The target was the bacterial plasmid stabilization protein: MSCKVRYTLAAKEDLKRLFTFLAEHDIQAAKHARKTIATSIQLLEQFPFTCRKAVSDSACLRELVISFGGAGYVALFEIEDNETVTVLAVRHQREDDYH

The starting antibody Fv, numbered sequentially along each chain, was: VH: EVQLVESGGGLVQPGGSLRLSCAASGFLFGYSYMNWVRQAPGKGLEWVGEILAFYRSYTTHYAESVKGRFTISRDDSKNSLYLQMNSLKTEDTAVYYCARLRHQVVNVWPAKARKDPWGQGTTVTVSS VL: DIVMTQTPLSLSVTPGQPASISCKSSQSVLDDIVEILVNWVLQKPGQSPQRLIYETSNRDSGVPDRFSGSGSGTDFTLKISRVEAEDVGVYYCMQKYRGTTFGQGTKLEIK

This is the structural model for those sequences.
Amino acid sequence: MSCKVRYTLAAKEDLKRLFTFLAEHDIQAAKHARKTIATSIQLLEQFPFTCRKAVSDSACLRELVISFGGAGYVALFEIEDNETVTVLAVRHQREDDYH
Amino acid sequence: EVQLVESGGGLVQPGGSLRLSCAASGFLFGYSYMNWVRQAPGKGLEWVGEILAFYRSYTTHYAESVKGRFTISRDDSKNSLYLQMNSLKTEDTAVYYCARLRHQVVNVWPAKARKDPWGQGTTVTVSS
Amino acid sequence: DIVMTQTPLSLSVTPGQPASISCKSSQSVLDDIVEILVNWVLQKPGQSPQRLIYETSNRDSGVPDRFSGSGSGTDFTLKISRVEAEDVGVYYCMQKYRGTTFGQGTKLEIK
Repeated sequence: MSCKVRYTLAAKEDLKRLFTFLAEHDIQAAKHARKTIATSIQLLEQFPFTCRKAVSDSACLRELVISFGGAGYVALFEIEDNETVTVLAVRHQREDDYH
Repeated sequence: EVQLVESGGGLVQPGGSLRLSCAASGFLFGYSYMNWVRQAPGKGLEWVGEILAFYRSYTTHYAESVKGRFTISRDDSKNSLYLQMNSLKTEDTAVYYCARLRHQVVNVWPAKARKDPWGQGTTVTVSS
Repeated sequence: DIVMTQTPLSLSVTPGQPASISCKSSQSVLDDIVEILVNWVLQKPGQSPQRLIYETSNRDSGVPDRFSGSGSGTDFTLKISRVEAEDVGVYYCMQKYRGTTFGQGTKLEIK
């Protein structure tokens, strides 16, 4: 399966927020995290259905867990059809919920 | 089958209050951005406001014409959307629709998209 | 706020002839590099609005291929290659990037 990955504007803003937060503490870690997130999101091009369901009664709403350092990130996405995935939100694992 | 059904419309005097409801079925309501859109008699569509999903902290946005007077809320356990209208004016007279309207994505490719359903509307008349 | 301006506001067309509706946005870019995309919504007489075109040029499921959307920047167009009686109604362009704004509507009638 080969899917195109799209983003909502809010999801792009999440990525900027997460980068800015980490960059204020460690710019090199922020660049590495950005690359790790991008690489992990590319996996959605081929394997979107292998990610965990966000809710048990939908096969199409899923979460991608992205390991980074001692924690990581979670991306919420929707499989819109057999060719399209839309990233809806991204959060750090230590955040209580998506923004 | 995807459905949105509005209720609670009626006749109310200026300065009065009214609460509209929208019952949703057939889609993941809790993950959907919900909207109120109104249409005055003989006029076009006017966006009233929105409430985002839980993963966006249920953030609300309102048109300037209703800000401070209208409040949008939702109850995901009941698949229900609400519009509380206070300090009503004659220009608030309209058919009120609830709708699921998804935000624009970045990066445009040909793709099938899920429908953006609209309800049948409920009529609010504000007159003396 | 982004203003969406439609022309014409009223259009009377002989069946089988083409129709074209223009929509112009007050802004072309909402963020650094993201352009505004336009949805087209049809409200048939006595019915609720329904989306026809999303993201400027993509037809919704079940929409006949005689409908096409195009445009970029600030200028967007909905075309109907051969108008049929069932196409009667009011056509709205809209944007849903941050907030939602509709054009004024274009009433399509059959001569």

All structures and binding effects described here were computed rather than measured.

In the first design, VH His103 to Pro and VH Arg114 to Lys, both in CDR-H3, made predicted binding stronger. His103 had no stable contact, whereas the proline grazed target Thr8. The lysine kept the salt bridge to target Glu78 without the arginine's packing against it. Proline may have stiffened the loop, but neither change was tested alone. This design became the template.

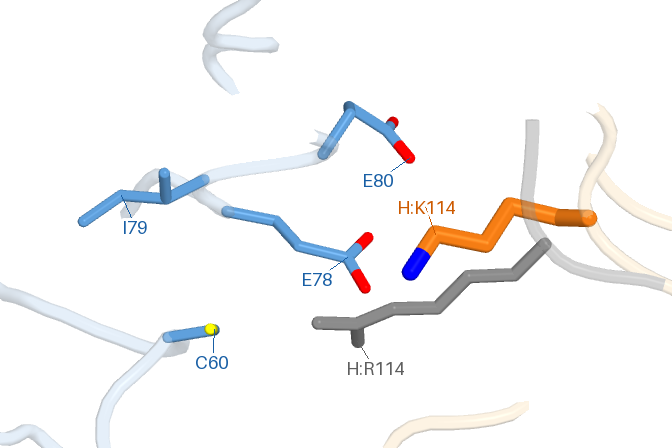
VH Arg114 to Lys beside target Cys60, Glu78, Ile79 and Glu80, with the old side chain gray, the new one orange and target residues blue. Dashes in these pictures mark polar contacts in a single prediction; the description keeps to bonds found in a majority of the models.

Engineered into the template, VH Val108 to Ala and VH Ala113 to Val tightened modelled binding. In CDR-H3, position 108 had no lasting contact with either side chain, while Val113 came within light reach of target Arg6 and Glu80. The larger side chain may have filled a little space over these strand residues, although its share of the gain was unknown. Both changes were carried forward.

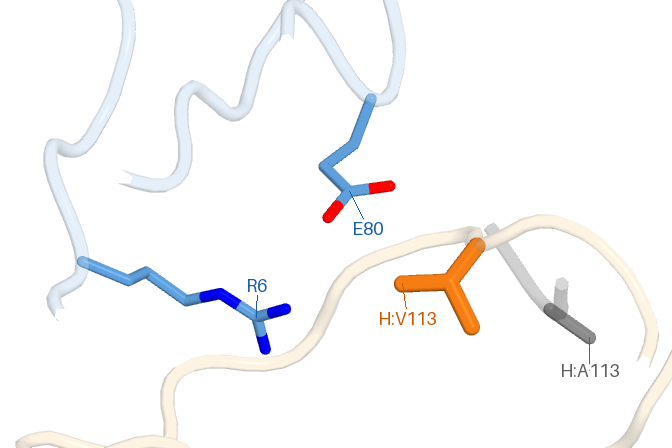
VH Ala113 to Val, with target Arg6 and Glu80.

Benchmarked against the template, the VL Glu55 to Gln design ranked lower for predicted binding. This CDR-L2 glutamate had formed a salt bridge with target Arg6, which glutamine only brushed. Because the two side chains are nearly the same size, the missing negative charge was the likely cause.

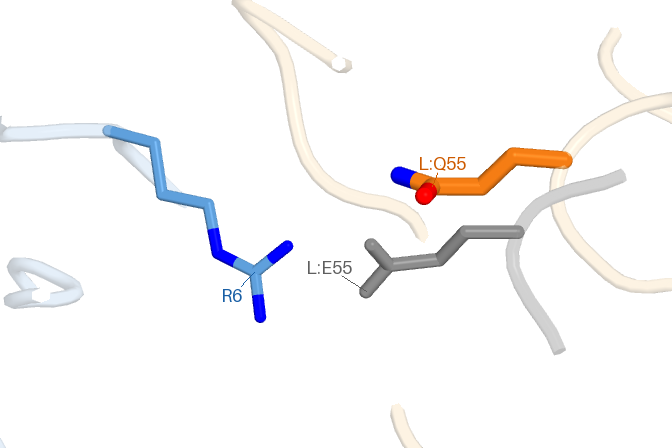
VL Glu55 to Gln beside target Arg6.

Following VH Val105 to Gln, the complex was predicted to be far less stable. The CDR-H3 valine had rested against target Arg6 and Tyr7, and the new design could not be placed reliably on the target. A compact, β-branched residue suits an extended backbone, so the longer, polar glutamine probably fitted poorly alongside this target strand.

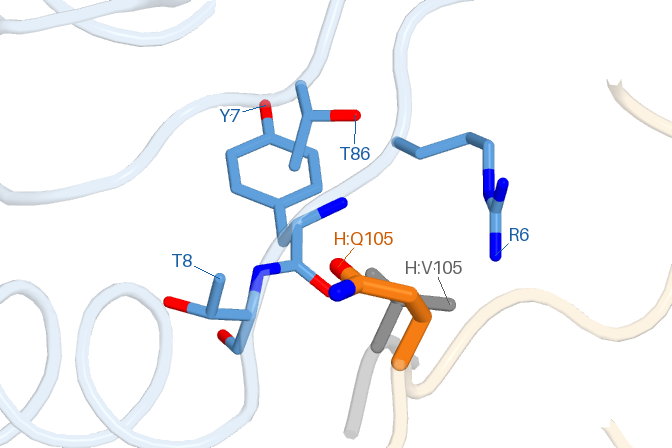
VH Val105 to Gln, with target Arg6, Tyr7, Thr8 and Thr86.

VH Val106 to Phe made computed binding about the same, and the template kept valine. Both CDR-H3 residues formed a main-chain hydrogen bond with target Tyr7 and lay against target Leu9 and Lys12. Such a bond does not involve the side chain, and the ring apparently found room without finding new partners.

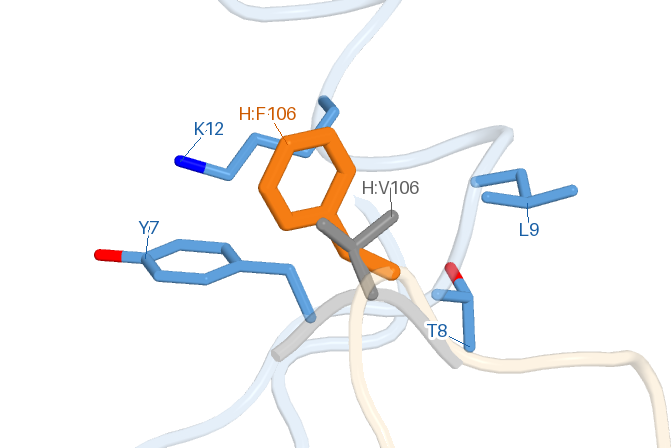
VH Val106 to Phe, with target Tyr7, Thr8, Leu9 and Lys12.

Introduced into CDR-H2 of the template, VH Tyr55 to Val loosened predicted binding. The tyrosine had covered target Leu76, Leu88 and Ala89, a nonpolar patch on the strands, whereas valine held no persistent contact. Hydrophobicity alone seemed insufficient when the side chain was too short to reach the patch.

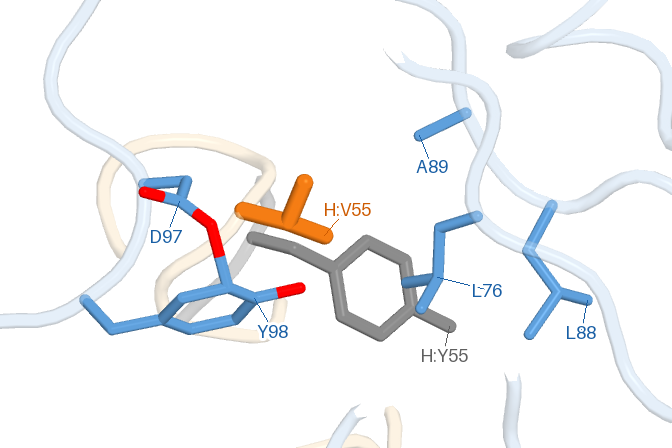
VH Tyr55 to Val, with target Leu76, Leu88, Ala89, Asp97 and Tyr98.

Compared with the template, the design carrying VH Pro103 to Leu and VH Lys112 to Arg ranked lower for modelled binding. Within CDR-H3, leucine lost the proline's packing against target Thr8, while position 112 kept its backbone hydrogen bond to target Asp81. VH Arg56 also lost a hydrogen bond to the backbone of target Ala10. Removing proline may have altered the loop's shape, but the arginine could not be excluded as a cause.

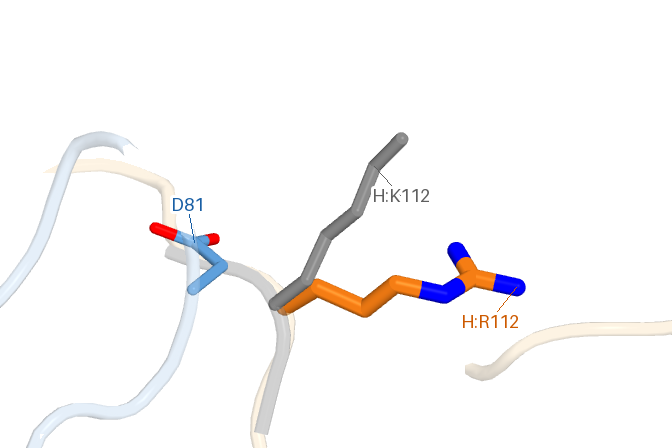
VH Lys112 to Arg beside target Asp81.

After VH Tyr55 to Met and VH Pro103 to Asp, the modelled complex was less stable. Methionine still reached target Leu76 and Ala89, and it added contact with target Tyr98 and a main-chain hydrogen bond to target His99, but it lost target Leu88. The aspartate only skimmed target Thr8 and Ala10. The new contacts apparently did not make up for losing the aromatic ring, the proline, or both.

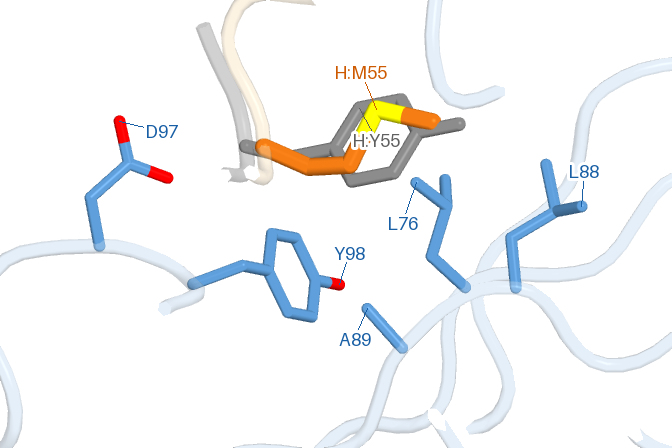
VH Tyr55 to Met, with target Leu76, Leu88, Ala89, Asp97 and Tyr98.

Together, VH Leu28 to Asn and VH Ala111 to Asp made predicted binding much weaker. Leu28 in CDR-H1 had touched target Val55, and Ala111 in CDR-H3 had sat against target Thr84. No dependable arrangement emerged for the new complex. Asparagine may have removed a useful nonpolar contact, while aspartate may have been crowded or repelled by nearby target Asp81.

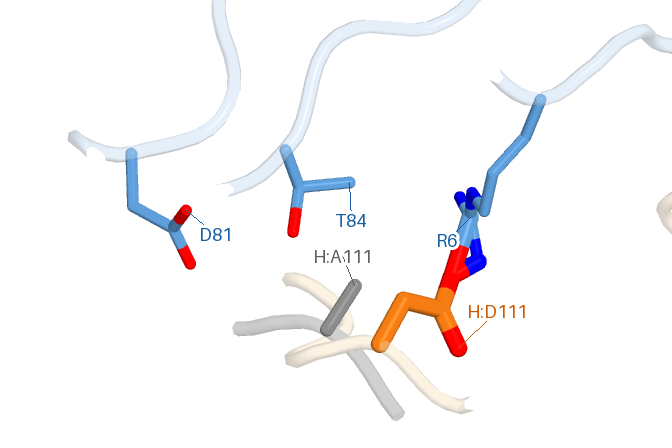
VH Ala111 to Asp, with target Arg6, Asp81 and Thr84.

Built into the template, VH Tyr55 to Asn and VH Pro110 to Tyr greatly loosened computed binding. Asparagine contacted target Leu76 and Tyr98 but no longer reached target Leu88 or Ala89. In CDR-H3, position 110 traded a glancing contact with target Thr84 for one with target Lys4, and VH Lys112 lost its backbone hydrogen bond to target Asp81. Poorer coverage of the nonpolar patch and a disturbed loop could both have contributed.

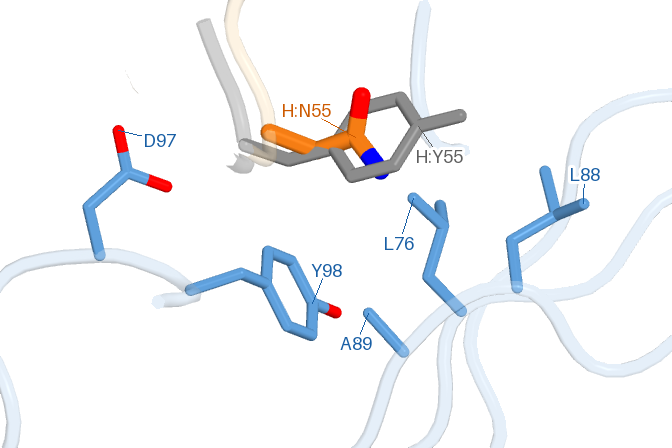
VH Tyr55 to Asn, with target Leu76, Leu88, Ala89, Asp97 and Tyr98.

Set against the template, the design with VH Gly30 to Ala and VH Gln104 to Glu ranked about equally for predicted binding. Position 30 in CDR-H1 had no regular target partner before or after, and position 104 in CDR-H3 kept its main-chain hydrogen bond with target Leu9. VL Tyr97 lost contact with that leucine, and VH Arg56 lost its hydrogen bond to target Ala10, without evident net cost. Neither change was retained.

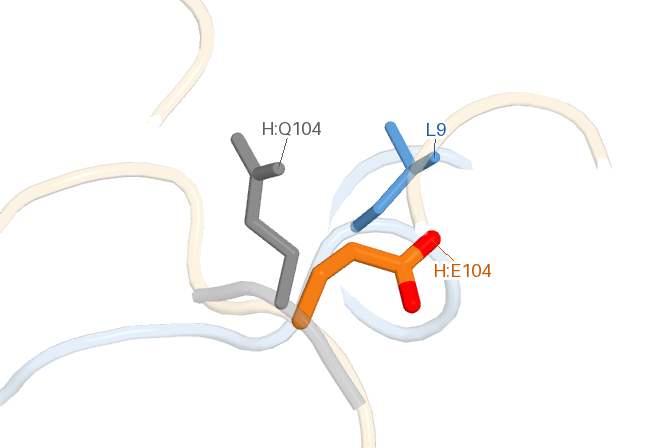
VH Gln104 to Glu beside target Leu9.

Following VH Gln104 to Lys and VH Lys114 to Arg, the complex was computed to be less stable. Lys104 kept the main-chain bond with target Leu9 and also packed against it, but VL Val34 and Tyr97 lost their contacts with that leucine. The restored Arg114 only grazed target Cys60 and Glu78, so the salt bridge disappeared. Arginine had formed that bridge in the starting antibody, which suggested that its fit depended on the surrounding loop.

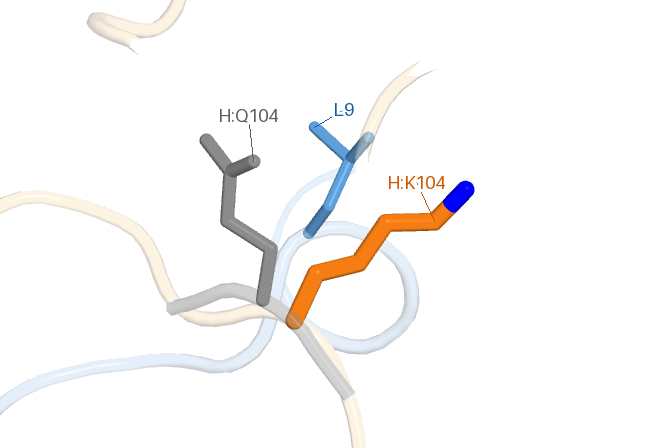
VH Gln104 to Lys beside target Leu9.

VH Tyr31 to Arg, combined with VH Arg102 to Lys, made modelled binding weaker. The CDR-H1 tyrosine had spread across target Ala54, Val55, Leu61 and Leu76. Its replacement retained only Leu61 of these and gained a salt bridge to target Asp57. In CDR-H3, Lys102 preserved the bridges to target Glu78 and Glu80. Lost nonpolar packing was therefore a plausible explanation, though the two changes were not separated.

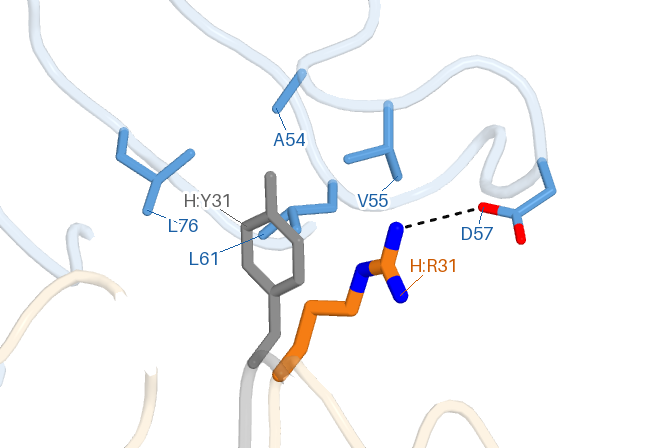
VH Tyr31 to Arg, with target Ala54, Val55, Asp57, Leu61 and Leu76.

Placed in CDR-H3 of the template, VH Val106 to Met and VH Val113 to His loosened predicted binding. Methionine kept the valine's contacts and added packing against target Tyr7, while histidine remained in faint contact with target Arg6 and Glu80. The losses lay elsewhere, as target Leu9 gave up its main-chain bond with VH Gln104 and its contact with VL Val34. The bulkier residues may have shifted the loop.

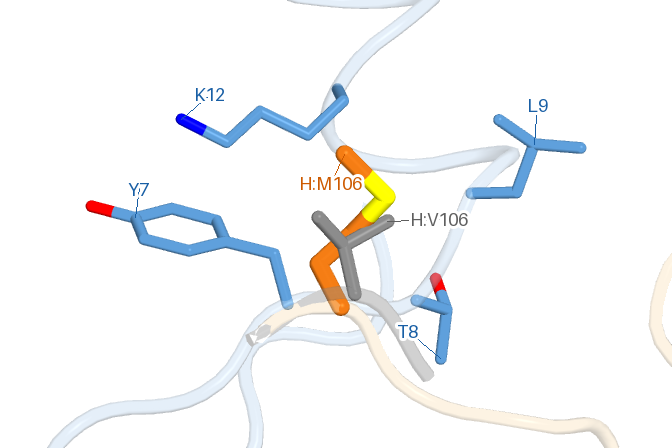
VH Val106 to Met, with target Tyr7, Thr8, Leu9 and Lys12.

Benchmarked against the template, the VL Ile33 to Asp design ranked higher for predicted binding. Neither residue at this CDR-L1 position held a contact with the target, so direct interactions did not explain the gain. Neighbouring VL Asp32, however, now lay against Lys16 on a target helix. The change may have repositioned the loop or made its charge more complementary to that lysine. This design became the template.

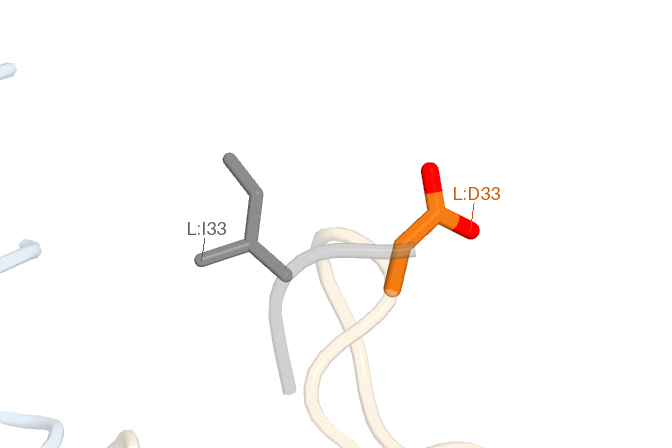
VL Ile33 to Asp, with the old binder laid onto the new pose and no target residue near enough to draw.

After VH Arg56 to Tyr and VL Glu55 to Arg, the predicted complex was far less stable. Arg56 in CDR-H2 had formed a salt bridge with target Asp14, hydrogen-bonded to the backbone of target Leu88 and His99, and packed against target Ala10, Ala89 and His99. VL Glu55 had paired with target Arg6. The new binding geometry was uncertain, but removing both charge partners and putting a positive charge near target Arg6 probably accounted for the decline.

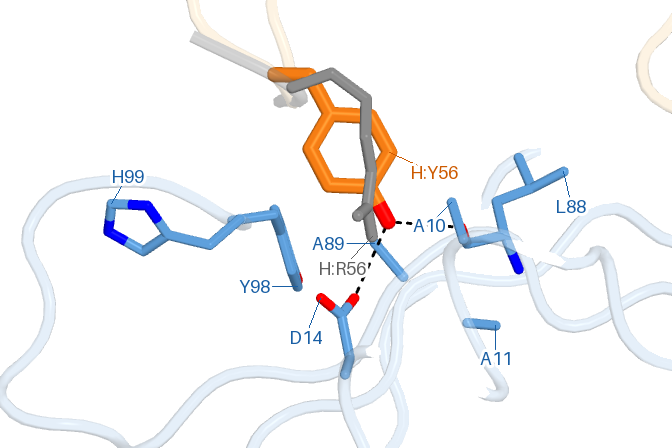
VH Arg56 to Tyr, with target residues including Ala10, Asp14, Leu88, Ala89 and His99.

The best design overall carried His103 to Pro, Val108 to Ala, Ala113 to Val and Arg114 to Lys in VH, together with Ile33 to Asp in VL. It ranked far above the starting antibody for predicted binding, and its interface was modelled with confidence. Its sequence was: VH: EVQLVESGGGLVQPGGSLRLSCAASGFLFGYSYMNWVRQAPGKGLEWVGEILAFYRSYTTHYAESVKGRFTISRDDSKNSLYLQMNSLKTEDTAVYYCARLRPQVVNAWPAKVKKDPWGQGTTVTVSS VL: DIVMTQTPLSLSVTPGQPASISCKSSQSVLDDDVEILVNWVLQKPGQSPQRLIYETSNRDSGVPDRFSGSGSGTDFTLKISRVEAEDVGVYYCMQKYRGTTFGQGTKLEIK

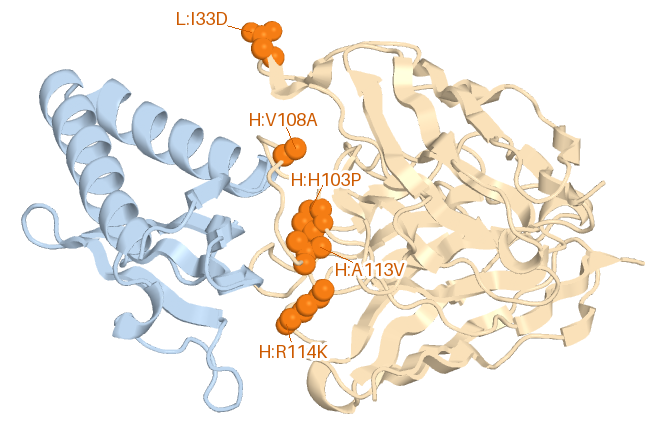
The whole final complex, with the target pale blue, the binder pale orange and the side chains that differ from the start as orange spheres.

Taken together, the predictions favored a CDR-H3 that ran alongside target Tyr7 to Leu9, held by main-chain bonds from VH positions 104 and 106. These positions tolerated some variation, whereas VH position 105 strongly preferred compact valine to glutamine. The favored loop also had Pro103, Ala108, Pro110, a small Ala111 and Val113, although each was tested only in paired changes. Over the nonpolar surface around target Val55, Leu61, Leu76 and Leu88, the models favored broad aromatic side chains, supplied by VH Tyr31 and Tyr55.

The predictions also favored complementary charges: VH Arg56 at target Asp14, VH Arg102 at target Glu78 and Glu80, VH Lys114 at target Glu78, and VL Glu55 at target Arg6. An acidic CDR-L1 completed the pattern, with VL Asp33 beside an Asp32 that formed a salt bridge to target Lys16 in the final model. They disfavored designs that replaced either VH tyrosine with a nonaromatic residue, removed the CDR-H3 prolines, put larger polar groups at VH positions 105 or 111, or neutralized or reversed the charge facing target Arg6.